Target, a DUF3617 family protein from Burkholderiales: MKITPLAALAMGIVLSSGASSQDSTRTKLAERHPLVGTWRIDIPELKCFEEYEIRPDGTKSSVSGAERNESEFAISPAPGGTGVYKWTDKITKTNGKPDCSGATATRGHVAVSYVRLHSSGKKFFLCRSEDMKSCFAEVQKVK

Starting design, a 65-residue minibinder: PIVDPDDPDFRLRRIQRGDIVYYINTYKNDDGRLVRVVNRYRSRRARRRGFLVDEVEEEEEVELE

Predicted complex (target, then binder):
């Protein structure tokens, strides 16, 4: 009679107590959310581009040169209701190959940036701070 | 104060010269004057920000003339 124990009591209970590292750094978005879609940055000096797919389930794909990454993201509104969002991005998978600049990514690396959609809906800005004074990219919607 | 990217005085330019990248942010300051913030980094030492690779080595605010 070594039975009942396995009768899931342990398994089921263990699942409720130990297995739920649902510590998600992910924010799920509405399917029609303005940030959902494919976005691109051209880098003409390097004859290169970066492209991102932002998905409703809180995941993102990135391509840059030979680099192919997957990440999970979380978005929170910046204070003051300004339409600026704090974007926290965690690389969950990388092919380890160089991007347009020759750099490589590290799995598990977490980065923070700030995102502001332009009123056109056709671009967003990436900035180092929520005040929009230290932006480093203008990202265009792919048609 | 937060800069509004819909303001016509707001501009962002990215200029790359070899392995040096400049990000130039133009906006109107609290006094109503145009200012320019220049961020410069060496691309080979860049870090991923989840999007574009970027690592700021130097930041300089310059008032436009």

The site was largely β-sheet, bordered by loops. The binder's N-terminal loop lay against target Arg116, Phe125 and Met132, its strands met the target's Lys133 to Glu138 stretch, and a long loop reached target Tyr52 and Trp87. All structures and effects on binding described here were computed, not measured. Substitutions always refer to the binder, and each variant was built on, and compared with, the best sequence so far, called the working design.

The first variant was p.Pro5Ile + p.Asp6Met + p.Phe10Ser, in the N-terminal loop. Pro5 and Phe10 both touched target Phe125, while Asp6 hydrogen-bonded to target His118 and Ser119. With these substitutions, the binder likely ranked far below the working design. No reliable complex emerged. Methionine cannot reproduce aspartate's hydrogen bonds and serine offers little nonpolar surface, so either could have contributed.

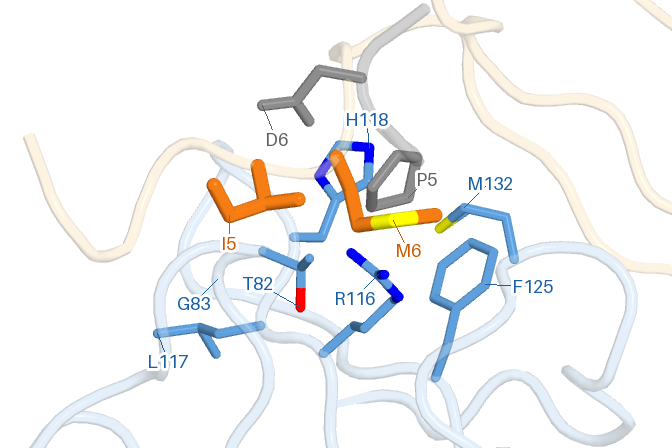
The p.Asp6Met and p.Pro5Ile substitutions near target Arg116, His118 and Phe125, with old side chains gray, new ones orange and target residues blue. Each close-up shows one of several predicted models, with close polar atoms joined by dashes; only those that persist from model to model count as bonds in the text.

In p.Pro5Leu + p.Pro8Ala + p.Leu52Val, Pro5 had rested against target Arg116, Phe125 and Met132, Pro8 had no lasting partner, and Leu52 had met target Glu50 and Phe136. Engineered into the working design, the set was predicted to loosen binding greatly. The binder's placement was uncertain; removing two prolines may have made its N-terminal loop too flexible.

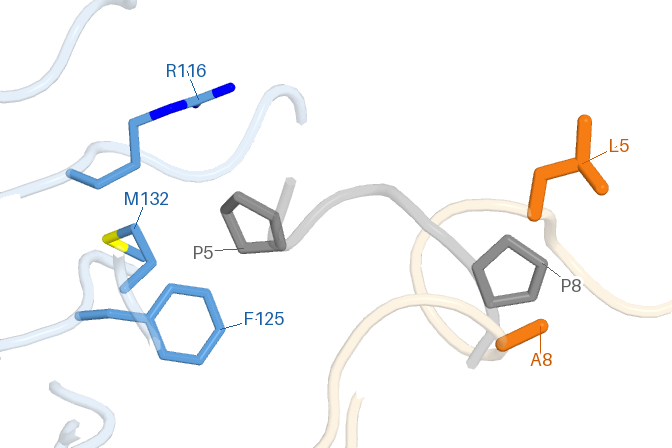
The p.Pro5Leu and p.Pro8Ala substitutions, overlaid on the earlier pose, with target Arg116, Phe125 and Met132.

Next, p.Asp6Glu + p.Tyr27Glu altered the hydrogen-bond partner of target Ser119 and a second-strand ring lying against target Lys133. A large loss in affinity was predicted. No dependable pose was found. Even a charge-preserving substitution can overshoot a hydrogen bond, though losing the ring might equally have mattered.

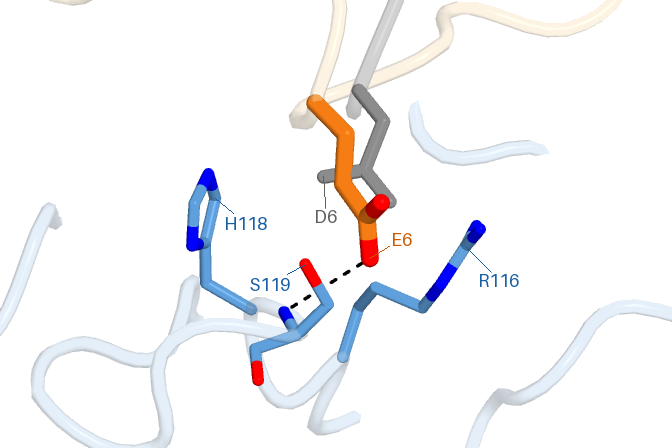
The p.Asp6Glu substitution with target Arg116, His118 and Ser119.

The variant p.Phe10Val + p.Arg48His + p.Glu59Tyr changed Phe10, beside target Phe125, and two salt-bridging residues: Arg48, paired with target Glu50 and Glu67, and Glu59, paired with target Arg128. This was likely a far poorer binder. Its pose was unresolved, perhaps because aromatic packing and charge pairing were removed together.

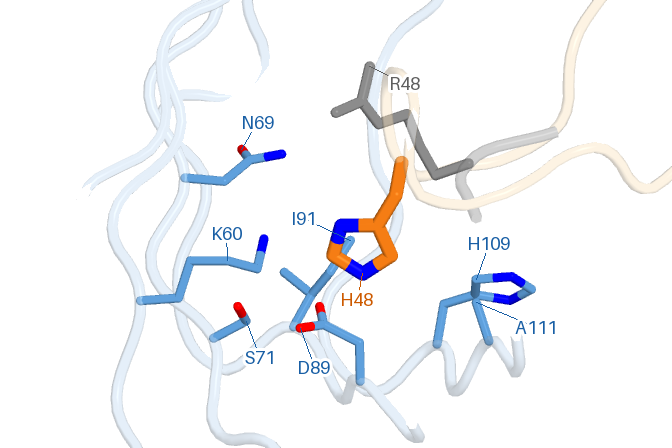
The p.Arg48His substitution with target Lys60, Asp89 and His109.

Within the long loop, p.Arg48His + p.Phe51Leu + p.Leu52Val replaced the same arginine, the leucine beside target Phe136, and Phe51, which sat among target Tyr52, Lys60, Trp87 and Leu126. This sequence was predicted to bind about as tightly as the working design and was not kept. The pose shifted: His48 hydrogen-bonded to target Glu50, Leu51 met target Asp89, and Val52 met target His109. New salt bridges from Arg47 to target Asp99 and Arg49 to target Glu67 may have compensated.

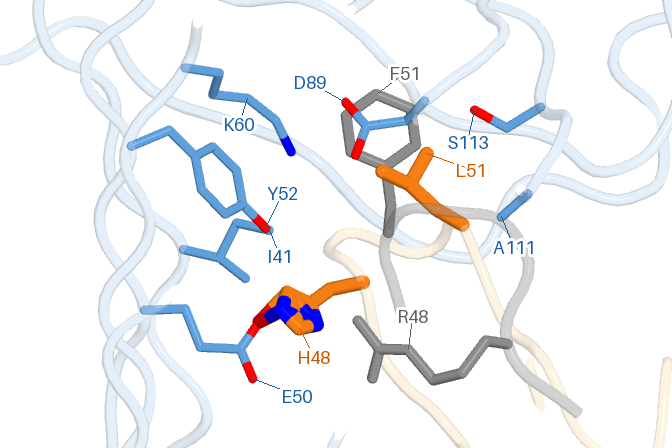
The p.Arg48His and p.Phe51Leu substitutions, with the old binder overlaid on the new pose, near target Glu50, Tyr52 and Asp89.

In p.Val3His + p.Phe10Ile, Val3 had formed a backbone hydrogen bond with target Asp131 and touched target Met132 and Lys133, while Phe10 had met target Phe125. The predicted outcome was a large loss of affinity. No trustworthy pose remained. Histidine may have been too bulky, or isoleucine a poor stand-in for a flat ring.

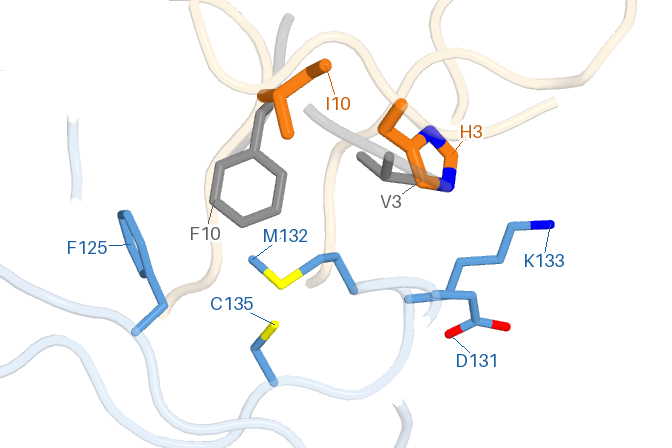
The p.Val3His and p.Phe10Ile substitutions, overlaid on the earlier pose, with target Phe125, Asp131 and Met132.

The pair p.Pro5Val + p.Val37Arg changed the proline against target Arg116, Phe125 and Met132, and a third-strand valine that grazed target Lys133. With it, the binder likely ranked above the working design, which it replaced. Val5 kept proline's partners, and Arg37 lay along target Lys133 despite their like charges. Asp4 lost its salt bridge to target Arg116, but Arg48 and Arg49 gained hydrogen bonds to the backbone of target Phe136 and Thr104, respectively. The benefit may therefore have been partly indirect.

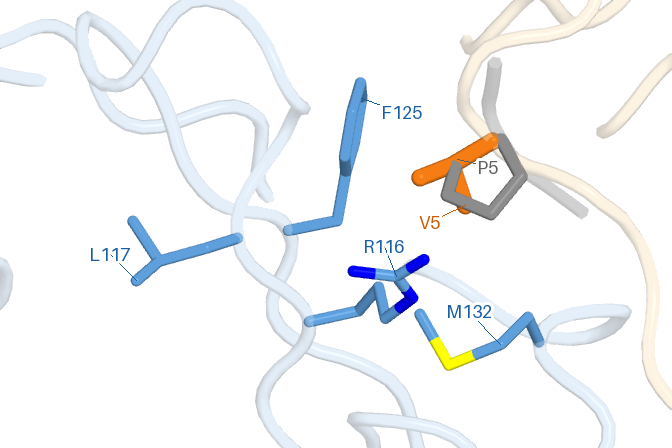
The p.Pro5Val substitution with target Arg116, Phe125 and Met132.

In p.Pro1Glu + p.Arg45Gln + p.Phe51Met, Pro1 and Arg45 had only brushed the target, whereas Phe51 had occupied its aromatic patch around Tyr52 and Trp87. The set was predicted to loosen binding. Met51 retained those neighbors, while Glu1 and Gln45 made no lasting contact. Val3 lost its backbone bond to target Asp131, so one possible cause was repulsion between that aspartate and Glu1.

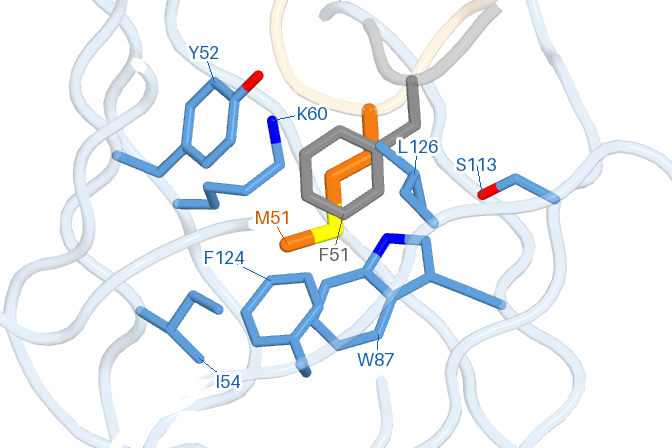
The p.Phe51Met substitution with target Tyr52, Trp87 and Leu126.

For p.Pro1Leu + p.Arg37Tyr + p.Leu52Met, Pro1 and Arg37 had been near target Lys133, and Leu52 now lay against target His109 and Ala111. Affinity was expected to fall far below that of the working design. Leu1 and Tyr37 both touched target Lys133, Met52 kept only target Ala111, and Arg48 lost its bond to target Phe136. These modest changes did not explain so large a drop.

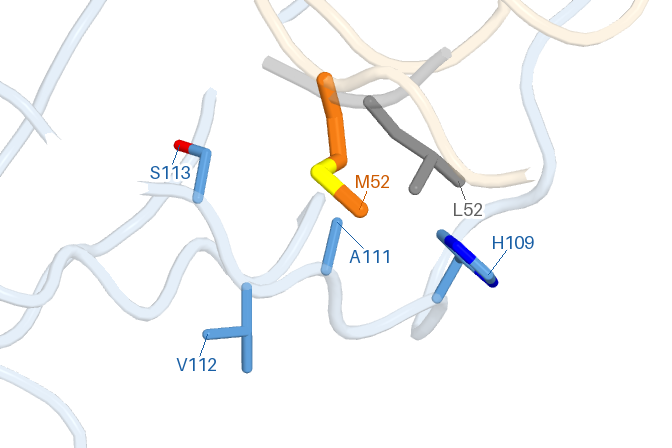
The p.Leu52Met substitution with target His109, Ala111 and Val112.

The variant p.Phe10Ala + p.Phe51Tyr + p.Leu52His changed the nonpolar partners of target Phe125, Trp87 and Ala111, respectively. It was likely a much poorer binder. It could not be placed reliably, perhaps because one contact shrank while the long loop became more polar.

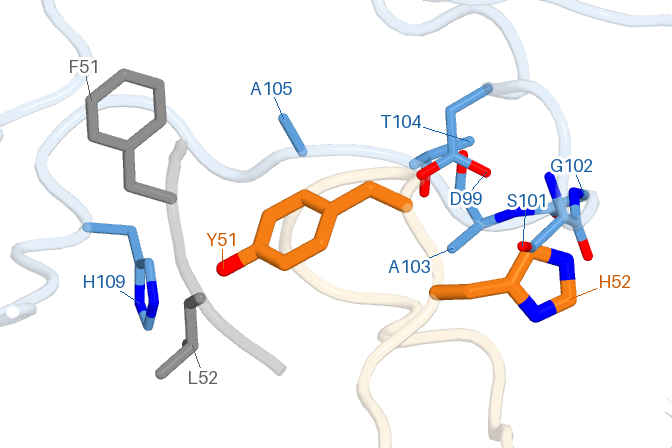
The p.Phe51Tyr and p.Leu52His substitutions, overlaid on the earlier pose, with target Asp99, Thr104 and His109.

In p.Asn25Phe + p.Gly50Lys + p.Leu52Ile, second-strand Asn25 had hydrogen-bonded to the backbone of target Cys135, Gly50 had skimmed target Asp89 and Ala111, and Leu52 had met target His109 and Ala111. The sequence was predicted to bind far more loosely. No convincing complex formed. A bulky ring may not have suited asparagine's place, and lysine may have restricted the loop.

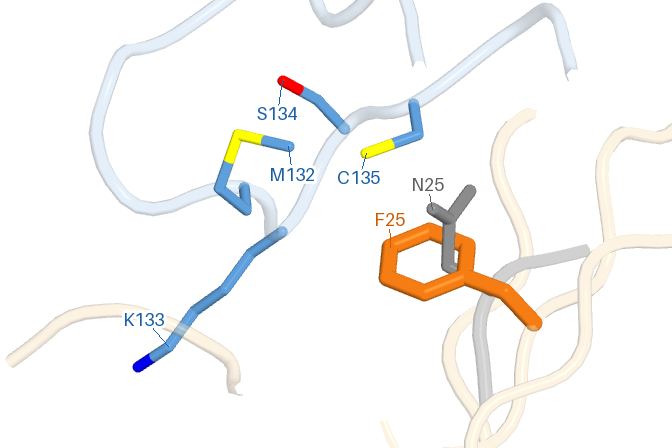
The p.Asn25Phe substitution with target Lys133, Ser134 and Cys135.

The pair p.Leu12Lys + p.Tyr23Arg replaced residues of the first and second strands that both touched target Phe136. The predicted outcome was a steep loss of affinity. The pose was undetermined, plausibly because charged side chains were poor cover for this hydrophobic surface.

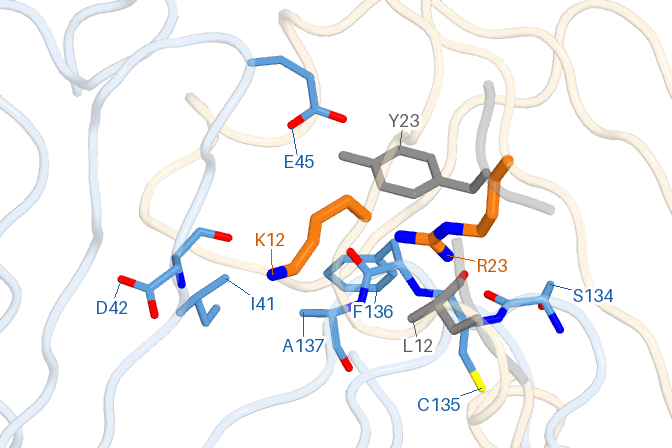
The p.Leu12Lys and p.Tyr23Arg substitutions, overlaid on the earlier pose, with target Cys135, Phe136 and Ala137.

In p.Val3Ala + p.Tyr27Phe + p.Arg49Thr, Val3 and Tyr27 had both touched target Lys133, and Arg49 had bonded to the backbone of target Thr104. This binder likely ranked above the working design and succeeded it. Ala3 and Phe27 preserved the old contacts with less bulk. Thr49 and the Gly50 backbone hydrogen-bonded to target Glu50, and Arg37 gained a salt bridge to target Asp131. These pairings may have outweighed Arg48's lost bond to target Phe136, though no substitution could be credited alone.

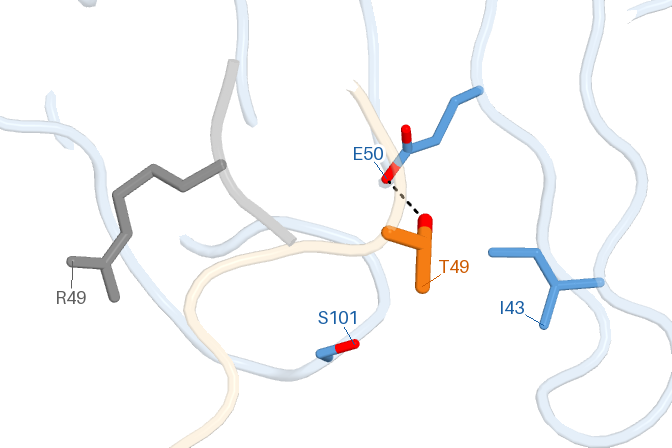
The p.Arg49Thr substitution, with the old binder overlaid on the new pose, near target Ile43, Glu50 and Ser101.

Next, p.Asn25Tyr + p.Glu55His changed the asparagine bonded to target Cys135 and a loop glutamate at the fringe of target Arg128. The pair was predicted to weaken binding greatly. His55 stayed peripheral, and Tyr25 bonded to the target backbone from Lys133 to Cys135. However, Leu12 left target Phe136 and Arg37 lost its salt bridge, suggesting that the larger ring displaced its neighbors.

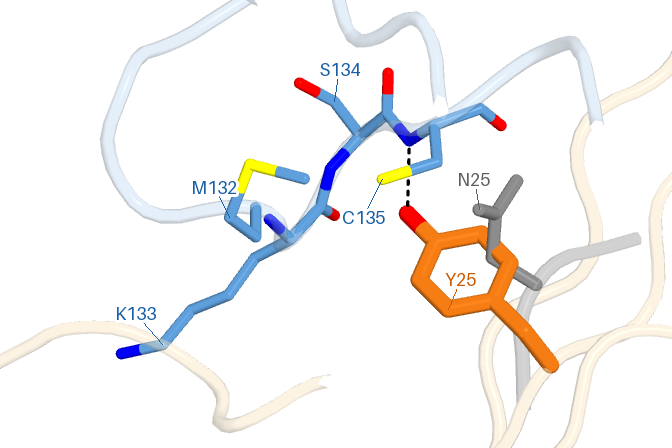
The p.Asn25Tyr substitution with target Lys133, Ser134 and Cys135.

In p.Ala3His + p.Arg14Gly + p.Arg37Tyr, Ala3 and Arg37 had both engaged target Asp131, and first-strand Arg14 had formed a salt bridge with target Glu45. A large loss in affinity was expected. No credible pose emerged. Both arginines' charge pairings were forfeited, and glycine may also have destabilized the strand.

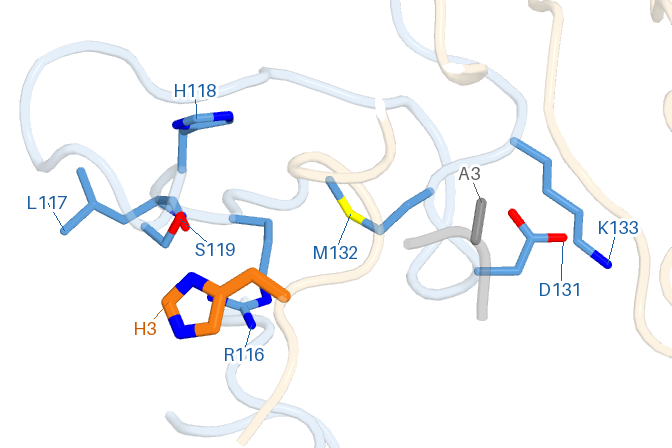
The p.Ala3His substitution, overlaid on the earlier pose, with target Asp131, Met132 and Lys133.

The pair p.Phe51Ile + p.Val53Trp changed the ring in the target's aromatic patch and a loop valine against target Phe136. It was likely on par with the working design, which was retained. Ile51 left the patch for target His109, while Trp53 spanned target Arg128 and Phe136, and Glu57 paired with that arginine. Gains on one surface apparently offset losses on another.

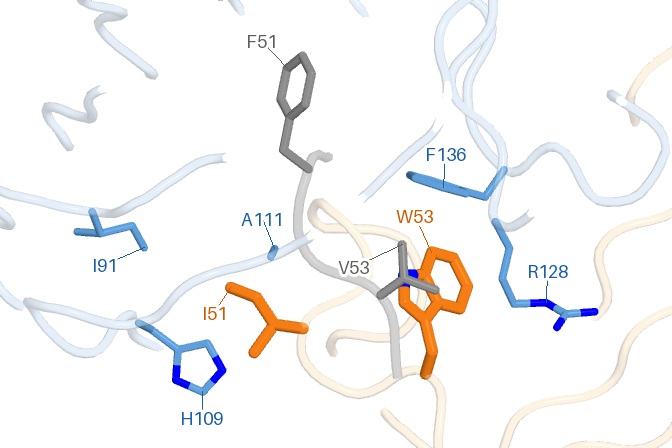
The p.Phe51Ile and p.Val53Trp substitutions, with the old binder overlaid on the new pose, near target His109, Arg128 and Phe136.

In p.Ile2Val + p.Val53Pro + p.Asp54Pro, Ile2 had touched target Thr82 and Asp131, Val53 had met target Phe136, and Asp54's backbone had bonded to target Arg128. The sequence was predicted to bind more tightly and became the working design. Val2 additionally reached target Met132, both prolines lay against target Phe136, and Pro53 also met target Val112. The prolines may have stiffened the loop while adding nonpolar contact.

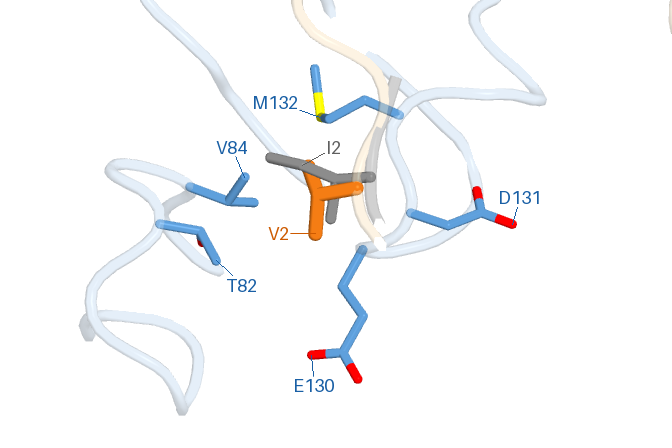
The p.Ile2Val substitution with target Thr82, Asp131 and Met132.

In p.Arg47Leu + p.Gly50Asp + p.Phe51Asp, Arg47 had touched target Ala103, Gly50 had bonded to target Glu50, and Phe51 had occupied the aromatic patch. The predicted outcome was essentially no change in affinity, and the variant was not kept. The pose shifted, leaving both aspartates largely disengaged, while Leu47 found target Ile41, Ile43 and Glu50. This new packing may have compensated.

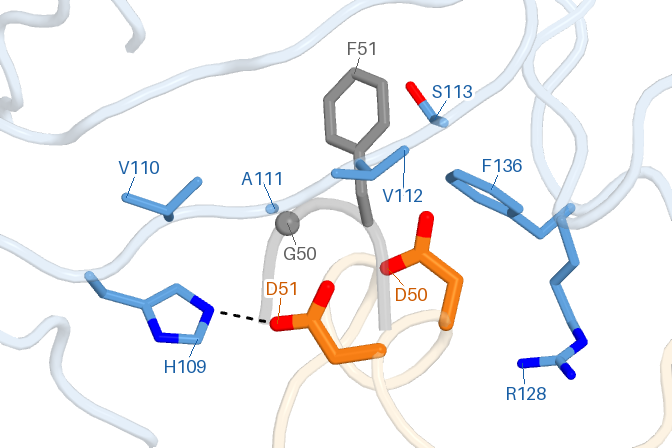
The p.Phe51Asp and p.Gly50Asp substitutions, with the old binder overlaid on the new pose, near target His109, Val112 and Arg128.

The best design carried p.Ile2Val + p.Val3Ala + p.Pro5Val + p.Tyr27Phe + p.Val37Arg + p.Arg49Thr + p.Val53Pro + p.Asp54Pro. It had a confidently modelled interface and was predicted to bind far better than the start.

Final sequence: PVADVDDPDFRLRRIQRGDIVYYINTFKNDDGRLVRRVNRYRSRRARRTGFLPPEVEEEEEVELE

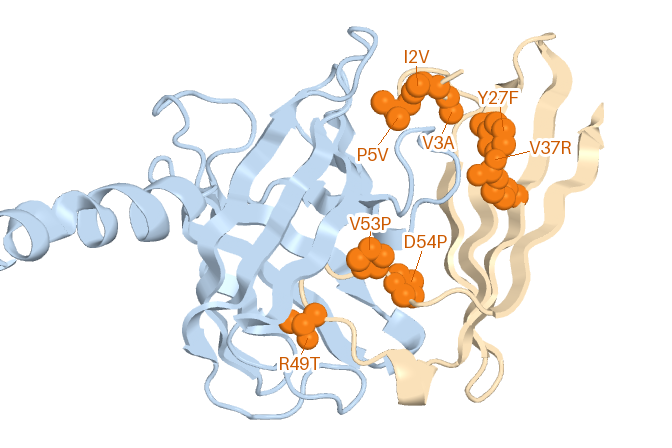
The whole final complex, with the target pale blue, the binder pale orange and side chains differing from the start shown as orange spheres.

Because substitutions always came in groups, the lessons for single positions remained inferences. In the binder's N-terminal loop, the predictions favored compact nonpolar residues at positions 2, 3 and 5 around target Met132, Asp6 bonded to target Ser119, and Phe10 against target Phe125. Along the strands, they favored Asn25 at the backbone of target Cys135, Phe27 against target Lys133, and Arg14 and Arg37 opposite target Glu45 and Asp131. Target Phe136 was best served by nonpolar cover from Leu12, Tyr23, Pro53 and Pro54. The long loop was more adaptable: hydrogen-bonding Thr49, Phe51 in the aromatic patch and Leu52 against target Ala111 suited the final pose, but Phe51 could be replaced without predicted loss when other contacts formed. The predictions argued against variants that replaced Asp6 or Phe10, put histidine at position 3, placed rings at 25 or 37, or brought positive charges to 12 and 23.